The target was a metallopeptidase family protein from Candidatus Paracaedibacteraceae.

Target sequence: MTGKKTKLRVVGGRNTMAEMPDLADLYTLAYKTLSSLPEKFKPFVKNLLVRIENFADDDTIKNLRLNDKYDLLGLYRGVPLPLKATPNSSNLPDIIYLYRCPLIKYASENSEKIEEIVHHVMIHEIGHHFGYSDNDTDWINCFEDGGRNRD

The starting binder was a three-helix miniprotein of 67 residues: NSARKYLMRFFAYAYKAYAPDDKKMKELYEKMKRLFENGEDEEELEETMEEFIDLIVEFIEEKMRKQ

Computed backbone of the complex, before any changes:
């Protein structure tokens, strides 16, 4: 019987932040990414909201045709900047969703710091807000280097 | 540092979305990438980034006006 002490989790222990960040930790990391943008870009994101949830809801997973709720780390819901000048531009908020449990699982499985994963996902979703398409992923890999070989 | 890496990734997204066919922007983007990867000449990198930022904002604003 080797598991008796494993049930004595330290409640509120910040030592597990890299493995088990709470929602406030993720909000802090997400807004740190937004704050890192050059000043001339900040007017473009001043109304961009961030929501943190443990998982995307079942309708979102179904509508995206995903088989596993752990596959969705983040999601942009809004009208990208290039489209806001159209007559049909919505007054609905632009929101970046981050999904806590998928992010934690991804960081653990890839032996990566949660901070790095959150900033990566945030930059990707901010890219969607600026009009980036997922079809353009091939040349962006030159900065990612399969994850962070430079580090 | 990590903040610079994320900023360069964001610049790649902006370049691709707004100015992929502009020769000056391609030249600036490629120069930024080279300077960042080499880790030398921090002053030239900062100057190149500032020029890229000034121009890419114009492309973003123009695209928003024409939509």
């Amino acid at each position: 019987m080797t598991g008796k002490k494993t049930k004595l989790r330290v409640v509120g222990g910040r030592n597990t932040m890299a493995e088990m960040p709470d929602l406030a930790d993720l909000y802090t990391l997400a807004y740190k990414t937004l704050s890192s943008l050059p000043e001339k870009f900040k007017p473009f994101v001043k109304n961009l909201l961030v929501r943190i949830e443990n998982f995307a809801d079942d309708d979102t997973i179904k509508n995206l045709r995903l088989n596993d709720k752990y596959d969705l780390l983040g999601l942009y819901r809004g009208v990208p900047l290039p489209l806001k000048a159209t007559p049909n531009s919505s007054n609905l908020p632009d929101i970046i969703y981050l999904y806590r449990c998928p992010l934690i699982k991804y960081a653990s499985e890839n032996s990566e710091k949660i901070e790095e994963i959150v900033h990566h996902v945030m930059i990707h979703e901010i890219g969607h807000h600026f009009g980036y398409s997922d079809n353009d992923t091939d040349w962006i890999n030159c900065f990612e280097d399969g994850g962070r070989n430079r580090d | 540092n990590s903040a610079r890496k994320y900023l360069m990734r964001f610049f790649a997204y902006a370049y691709k979305a707004y100015a992929p066919d502009d020769k000056k922007m391609k030249e600036l983007y490629e120069k930024m990438k080279r300077l960042f990867e080499n880790g030398e000449d921090e002053e030239e990198l900062e100057e190149t980034m500032e020029e890229f930022i000034d121009l890419i904002v114009e492309f973003i604003e123009e695209k928003m006006r024409k939509q």

The site included a hydrophobic patch around target Pro38, Phe41 and Phe44, a helical stretch from Glu116 to Phe130, and the loop carrying Tyr132 and Trp139. Binder helices 1 and 3 made most of the contacts. All structures and binding effects described here were computed, and none was measured. Each design was made from the current lead, the best binder up to that point, and compared with it.

## Design 1: Y13M+K33R

Binder Tyr13, in helix 1, had packed against target Ile123, His124, Tyr132 and Ile140 and hydrogen-bonded to His124. Lys33, in helix 2, had touched target Phe143. The modelled interaction got stronger, and this design became the current lead. Met13 kept Ile123 and Tyr132, while Arg33 stayed on Phe143. Flexible methionine may have fitted better than a rigid ring, although this pair alone could not assign the credit.

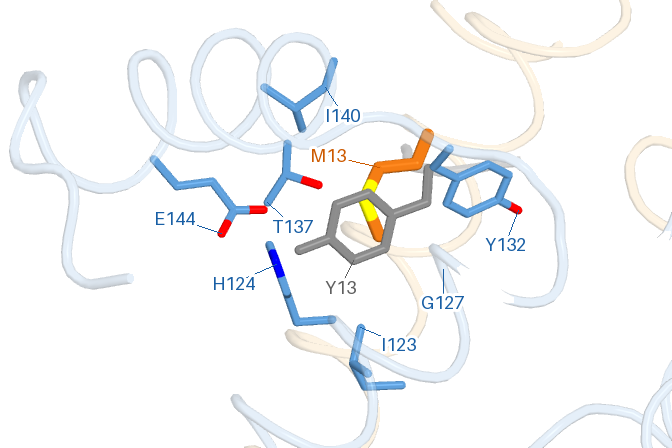
Y13M near target Ile123, His124 and Tyr132, with the old side chain gray, the new one orange and target residues blue. Here and below, any dashes link polar atoms that lie close in one sampled model; the text goes by what most predictions agree on, which may be fewer bonds.

## Design 2: F10R+K16F

In helix 1, Phe10 had nestled among target Leu37, Phe41, Ile126 and Phe130, while Lys16 only grazed target Asp136 and Trp139. The result was a large predicted loss, with no reliable placement of the binder. Putting a charge into Phe10's hydrophobic pocket was the likelier cause, though K16F may have contributed.

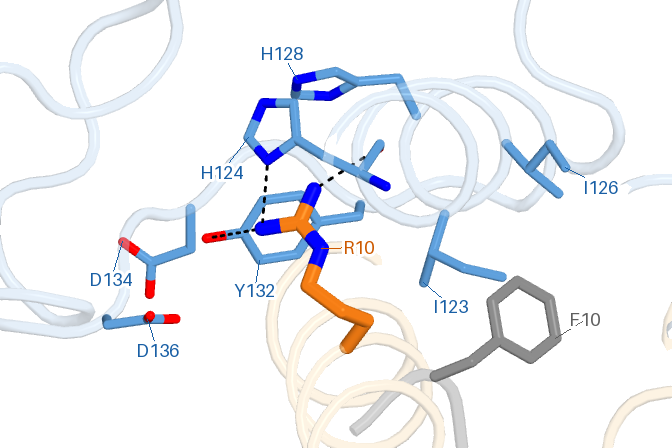
F10R with target Ile123, His124, Ile126 and Tyr132.

## Design 3: E37A+I56L+Q67I

Binder Glu37, in helix 2, had no lasting target contact. Ile56, in helix 3, had rested on target Phe41, and the terminal Gln67 on target Ala85. Together the swaps were expected to hurt. Leu56 still met Phe41, Ile67 lost Ala85, and binder Phe10 slipped off target Leu37. Leucine's different branching may have disturbed the packing, but no swap was isolated here.

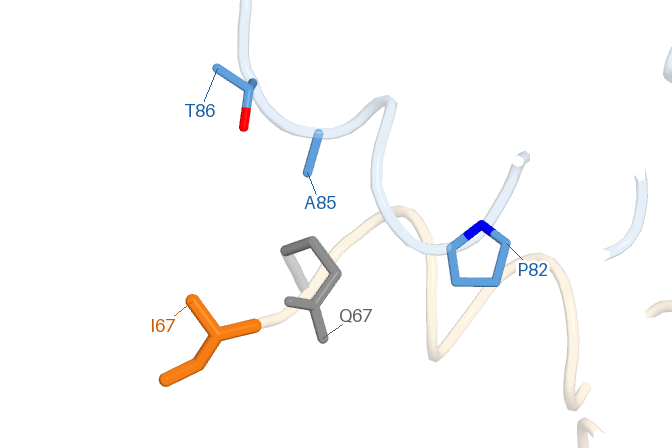
Q67I beside target Pro82, Ala85 and Thr86.

## Design 4: F10I+M13S+E61L

Phe10 had filled its hydrophobic pocket, Met13 had touched target Ile123 and Tyr132, and Glu61, in helix 3, had leaned on target Phe44. This design was expected to be a much weaker binder. Ile10 gained Ile123 but lost target Leu37, Ser13 kept only Tyr132, and Leu61 stayed on Phe44. Binder Tyr18 also lost its packing and hydrogen bond with target Phe130. Shrinking two central side chains probably left the interface underfilled.

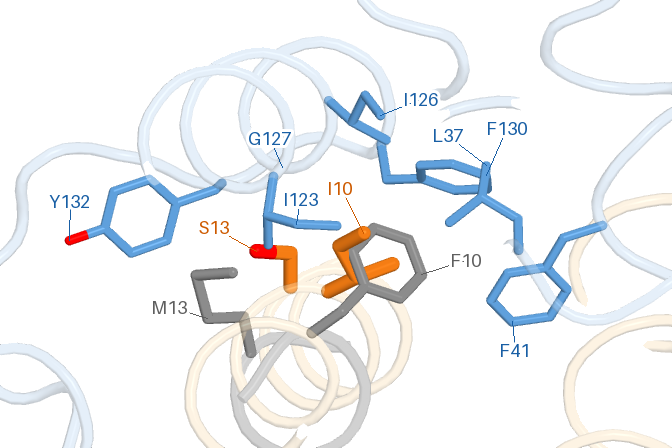
F10I and M13S among target Leu37, Phe41, Ile123, Phe130 and Tyr132.

## Design 5: A12P+R33E+M64E

Ala12, in helix 1, had no steady contact, Arg33 had touched target Phe143, and Met64, late in helix 3, had packed against target Phe44 and Leu81. The swaps were expected to reduce affinity sharply, and no dependable binding arrangement emerged. Proline may have broken helix 1, and the two glutamates may have suited their hydrophobic partners poorly.

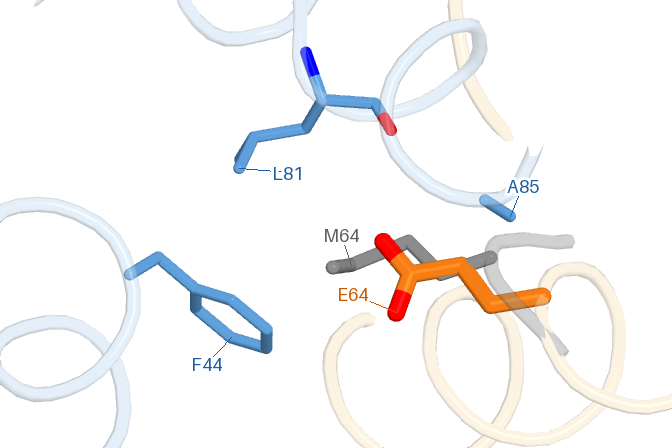
M64E laid onto the earlier design's pose, near target Phe44, Leu81 and Ala85.

## Design 6: V57F

Val57, in helix 3, had sat against target Lys40, Phe41 and Phe44. The modelled interaction got much weaker. Phe57 lost Phe41, as did binder Ile56, while binder Ile60 and Glu61 both lost Phe44. The ring was probably too bulky for this snug position and pushed helix 3 off the aromatic patch.

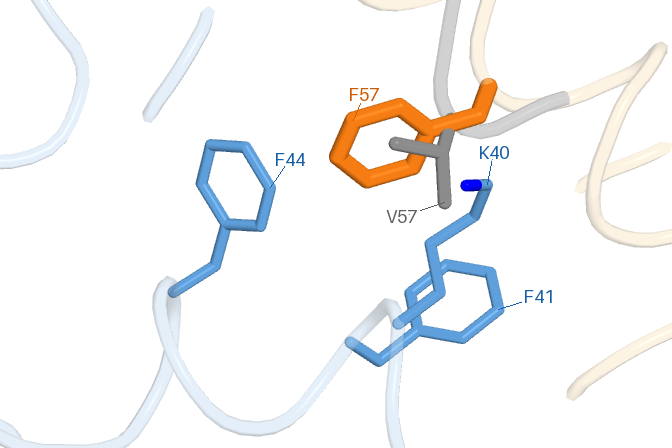
V57F against target Lys40, Phe41 and Phe44.

## Design 7: E37A

Binder Glu37, which had no persistent target partner, was now swapped alone. Predicted binding was essentially unchanged, so the lead stayed. Ala37 made no steady contact either. This pointed to I56L, Q67I or both as the source of the loss in design 3.

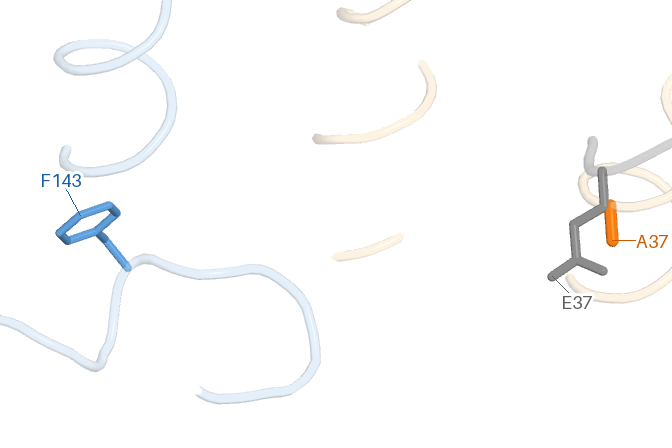
E37A shown with target Phe143.

## Design 8: R9A+A17L+Q67R

In helix 1, Arg9 had hydrogen-bonded to target His120 and Ala17 had touched target Tyr132. Gln67 had rested on target Ala85. Expected affinity stayed about level, and the swaps were not kept. The binder shifted, Ala9 made no lasting contact, Leu17 covered target Gly131 and Tyr132, and Arg67 retained Ala85. Extra packing may have offset the missing hydrogen bond, or neither mattered much.

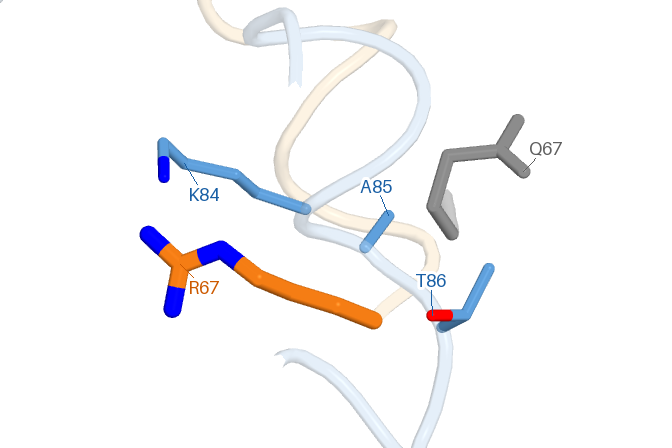
Q67R near target Lys84, Ala85 and Thr86, with the old binder laid onto the new pose.

## Design 9: M64Q

Met64 had bridged target Phe44 and Leu81. The swap gave a predicted gain and joined Y13M+K33R in the current lead. Gln64 touched only Phe44, binder Gln67 left target Ala85, and binder Arg9 picked up target Ile123. These contacts did not clearly explain the gain. A neutral polar side chain may have suited the edge of the interface.

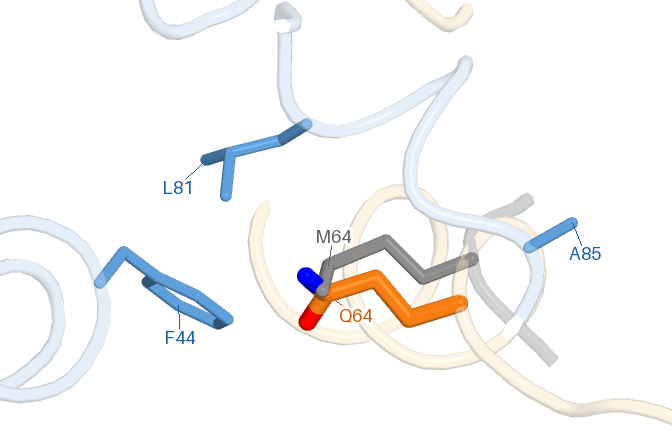
M64Q beside target Phe44, Leu81 and Ala85.

## Design 10: L7F

Leu7, in helix 1, had packed against target Pro38. Its replacement was expected to hurt badly. Phe7 reached target Ser36, Leu37, Pro38 and Ile123, but its neighbours gave way: binder Arg9 lost Ile123, Phe10 lost Leu37, and Met13 lost target His124. The ring seemed to make its contacts at the expense of the helix's overall fit.

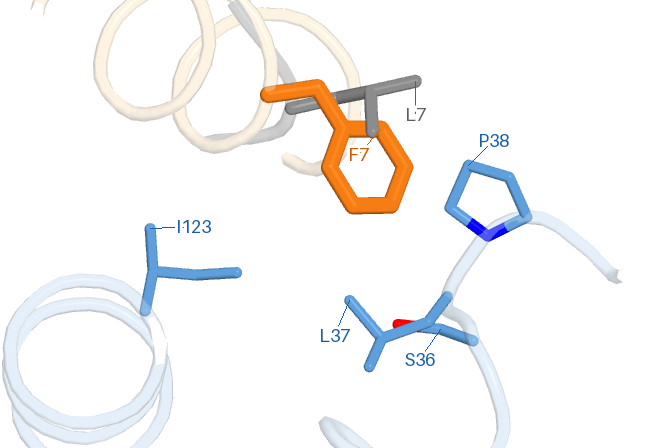
L7F among target Ser36, Leu37, Pro38 and Ile123.

## Design 11: Y6K+E37Q+V57Q

Tyr6, in helix 1, had hydrogen-bonded to target Glu116 and packed against it, His119, His120 and Ile123. Binder Glu37 had no steady partner, and Val57 had sat on the aromatic patch. A steep predicted loss followed, and the binder could not be placed with confidence. Polar Gln57 in a tight hydrophobic spot was one plausible cause, and a positive charge at position 6 another.

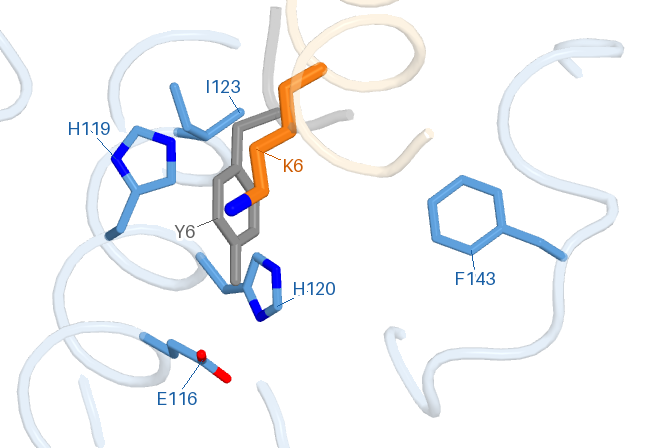
Y6K with target Glu116, His119, His120 and Ile123.

## Design 12: F10I+F11V+R33Y

Phe10 had occupied its pocket, Phe11 had covered target Pro38 and Phe41, and Arg33 had just brushed target Cys142. The modelled interaction weakened greatly. Ile10 no longer reached target Phe130, binder Tyr18 lost its packing there too, and neither Val11 nor Tyr33 held a contact. The smaller, branched side chains at 10 and 11 probably could not fill the space the rings had left.

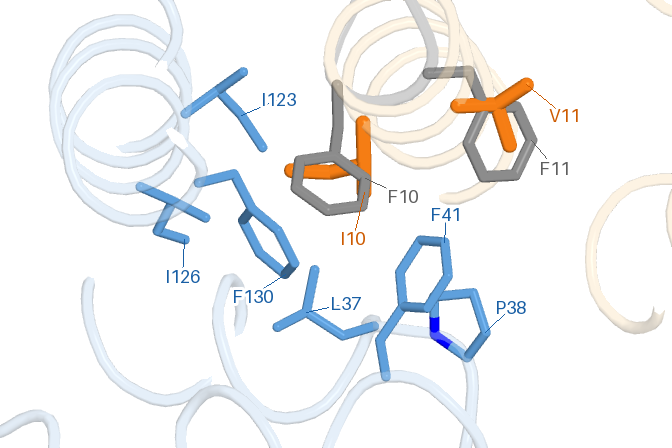
F10I and F11V facing target Leu37, Pro38, Phe41 and Phe130.

## Design 13: Y29H+K66F

Neither Tyr29, in helix 2, nor Lys66, near the binder's end, had a steady target contact. The pair was expected to reduce affinity substantially. The new residues made no lasting contacts either, but the binder moved, with Arg9, Met13 and Ile53 losing target Ile123, His124 and Phe41, respectively. The cause was unclear, though altered packing within the binder was possible.

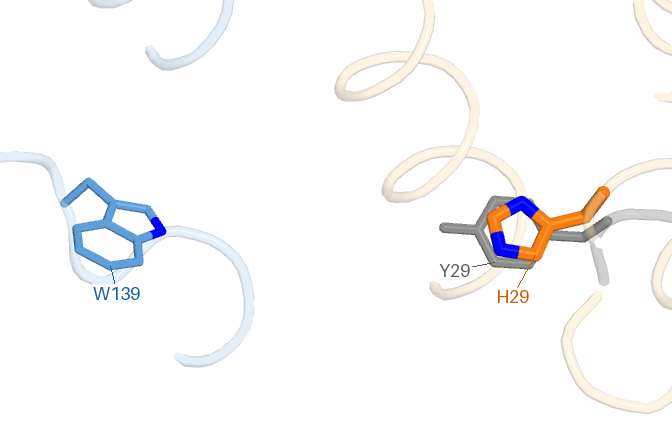
Y29H shown with target Trp139.

## Design 14: M13Y

Met13 had lain against target Ile123, His124, Gly127 and Tyr132. Restoring the original tyrosine produced a large predicted loss. Tyr13 kept all four partners and added a hydrogen bond to His124, while binder Gln64 lost target Phe44. The local contacts did not account for the drop, but this single swap supported methionine as the useful change in design 1, perhaps for its flexibility.

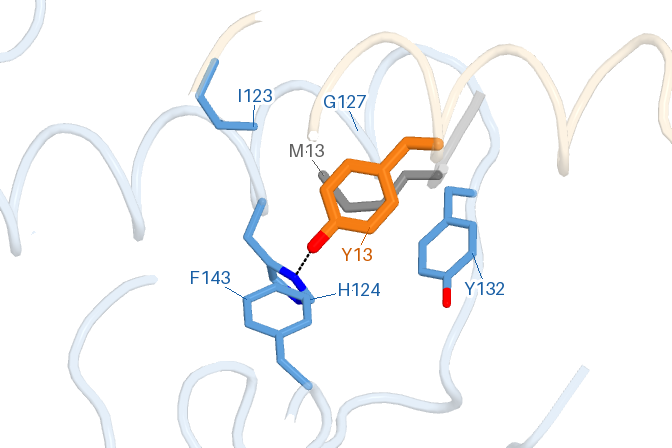
M13Y among target Ile123, His124, Gly127 and Tyr132.

## Design 15: K5Y+A12Y+R33Y

Lys5, in helix 1, had skimmed target Phe143, Ala12 had no steady partner, and Arg33 had brushed target Cys142. The modelled interaction held about even, and the lead was retained. Tyr5 grazed target His120 and Glu144, Tyr12 packed against target Tyr132, and Tyr33 held no contact. Binder Tyr18 lost its hydrogen bond to target Phe130. The apparent tolerance of R33Y cast further suspicion on F10I+F11V in design 12.

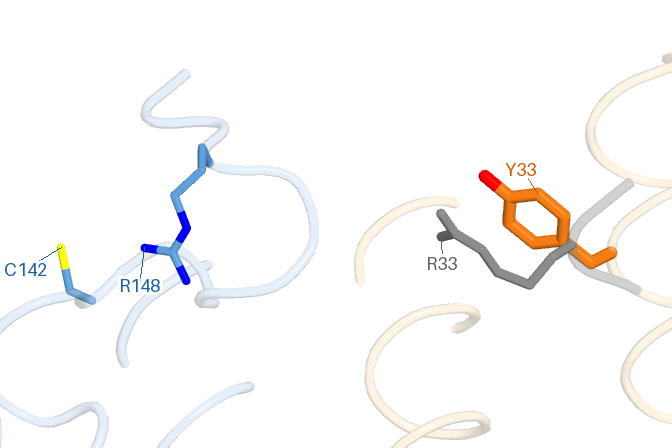
R33Y near target Cys142 and Arg148.

## Design 16: K5Y+A12L

Lys5 had again been only lightly touching target Phe143, with Ala12 lacking a steady contact. This combination was expected to be a weaker binder. Tyr5 skimmed target Gly146 and Gly147, Leu12 found no partner, and binder Arg9 lost target Ile123. Both swaps added hydrophobic surface with little to pack against, which may have been the cost.

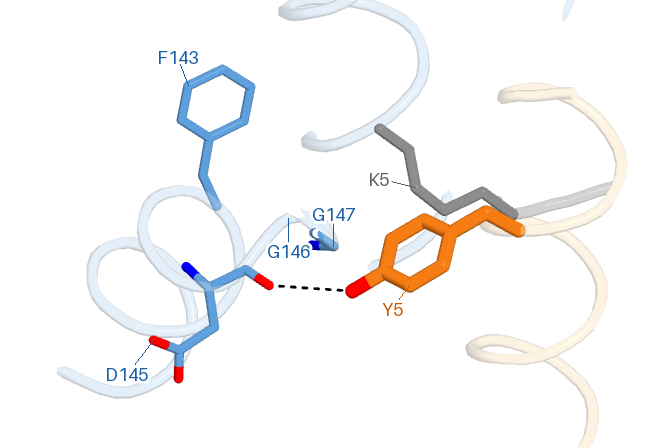
K5Y beside target Phe143, Gly146 and Gly147.

## Design 17: A3E+Y6E+A17V

Along helix 1, Ala3 had no steady contact, Tyr6 had engaged target Glu116, His119, His120 and Ile123, and Ala17 had touched target Gly131. The swaps were expected to enhance affinity, and all three entered the current lead. Glu3 grazed His119, Glu6 packed against both histidines and hydrogen-bonded to His120, and Val17 covered Gly131 and target Tyr132. Carboxylates pair well with histidines, and valine offers more packing surface than alanine, so either could have helped.

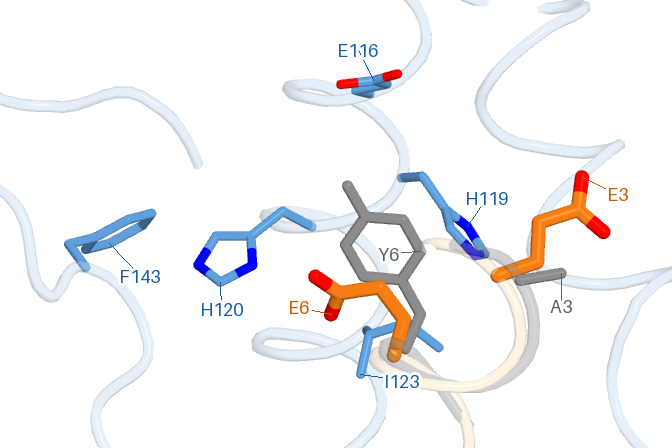
Y6E and A3E near target Glu116, His119, His120 and Ile123.

## Design 18: E6L+L7W+K16N

Glu6 had hydrogen-bonded to target His120, and Leu7 had touched target Pro38. Lys16 now packed against target Tyr132, Asp136 and Trp139, forming a salt bridge with Asp136. The modelled interaction got weaker. Leu6 lost the hydrogen bond and Asn16 the salt bridge. Trp7 bonded to the backbone of target Ser36, but the binder shifted, with Phe10 leaving target Leu37 and Phe11 leaving Pro38. Both the missing polar contacts and renewed crowding at position 7 were plausible causes.

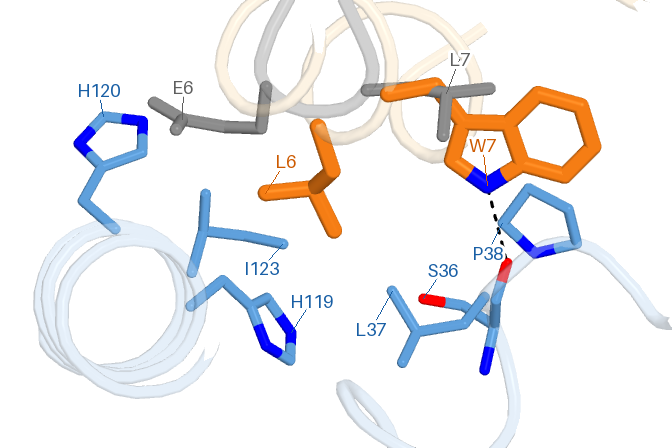
E6L and L7W with target Ser36, Pro38, His119 and His120.

## Design 19: K63N

Lys63, in helix 3, had rested on target Pro82. The swap made no appreciable predicted difference and was not kept. Asn63 held the same contact, suggesting that it needed neither lysine's length nor its charge.

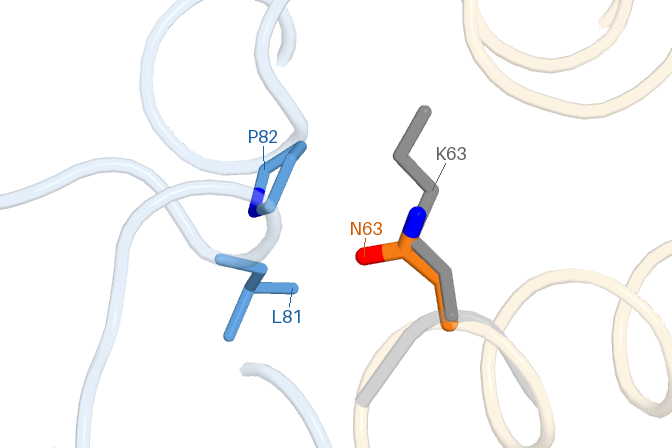
K63N beside target Leu81 and Pro82.

## What the predictions favored

Design 17 was the best overall, carrying A3E+Y6E+Y13M+A17V+K33R+M64Q. It was expected to be a much stronger binder than the start, and its interface was modelled with confidence.

Final sequence: NSERKELMRFFAMAYKVYAPDDKKMKELYEKMRRLFENGEDEEELEETMEEFIDLIVEFIEEKQRKQ

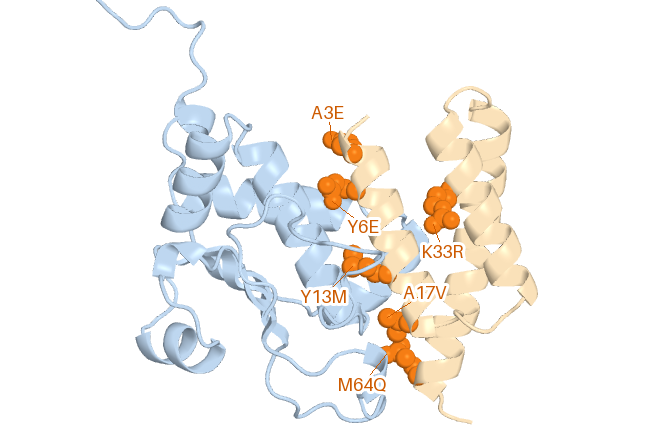
The final complex, with the target pale blue, the binder pale orange and side chains that differ from the start as orange spheres.

The predictions favored a closely fitted hydrophobic core. Binder Phe10 and Phe11 covered the pocket formed by target Leu37, Pro38, Phe41, Ile126 and Phe130, and every design replacing them fared much worse, though always with several swaps at once. Ile53, Ile56, Val57 and Ile60 packed around target Phe41, and Tyr18 held target Phe130. Leucine at 7, methionine at 13 and valine at 57 each clearly beat an aromatic replacement.

Around that core, the favored design placed Glu6 by target His119 and His120, Lys16 by target Asp136, and Val17 on target Gly131 and Tyr132, although none was tested alone. Glutamine was preferred to methionine at 64, while binder positions 37 and 63 tolerated the single swaps tried. The changes to avoid appeared to be charged, polar or undersized residues in the core, proline within helix 1, and bulky rings that displaced neighbouring side chains.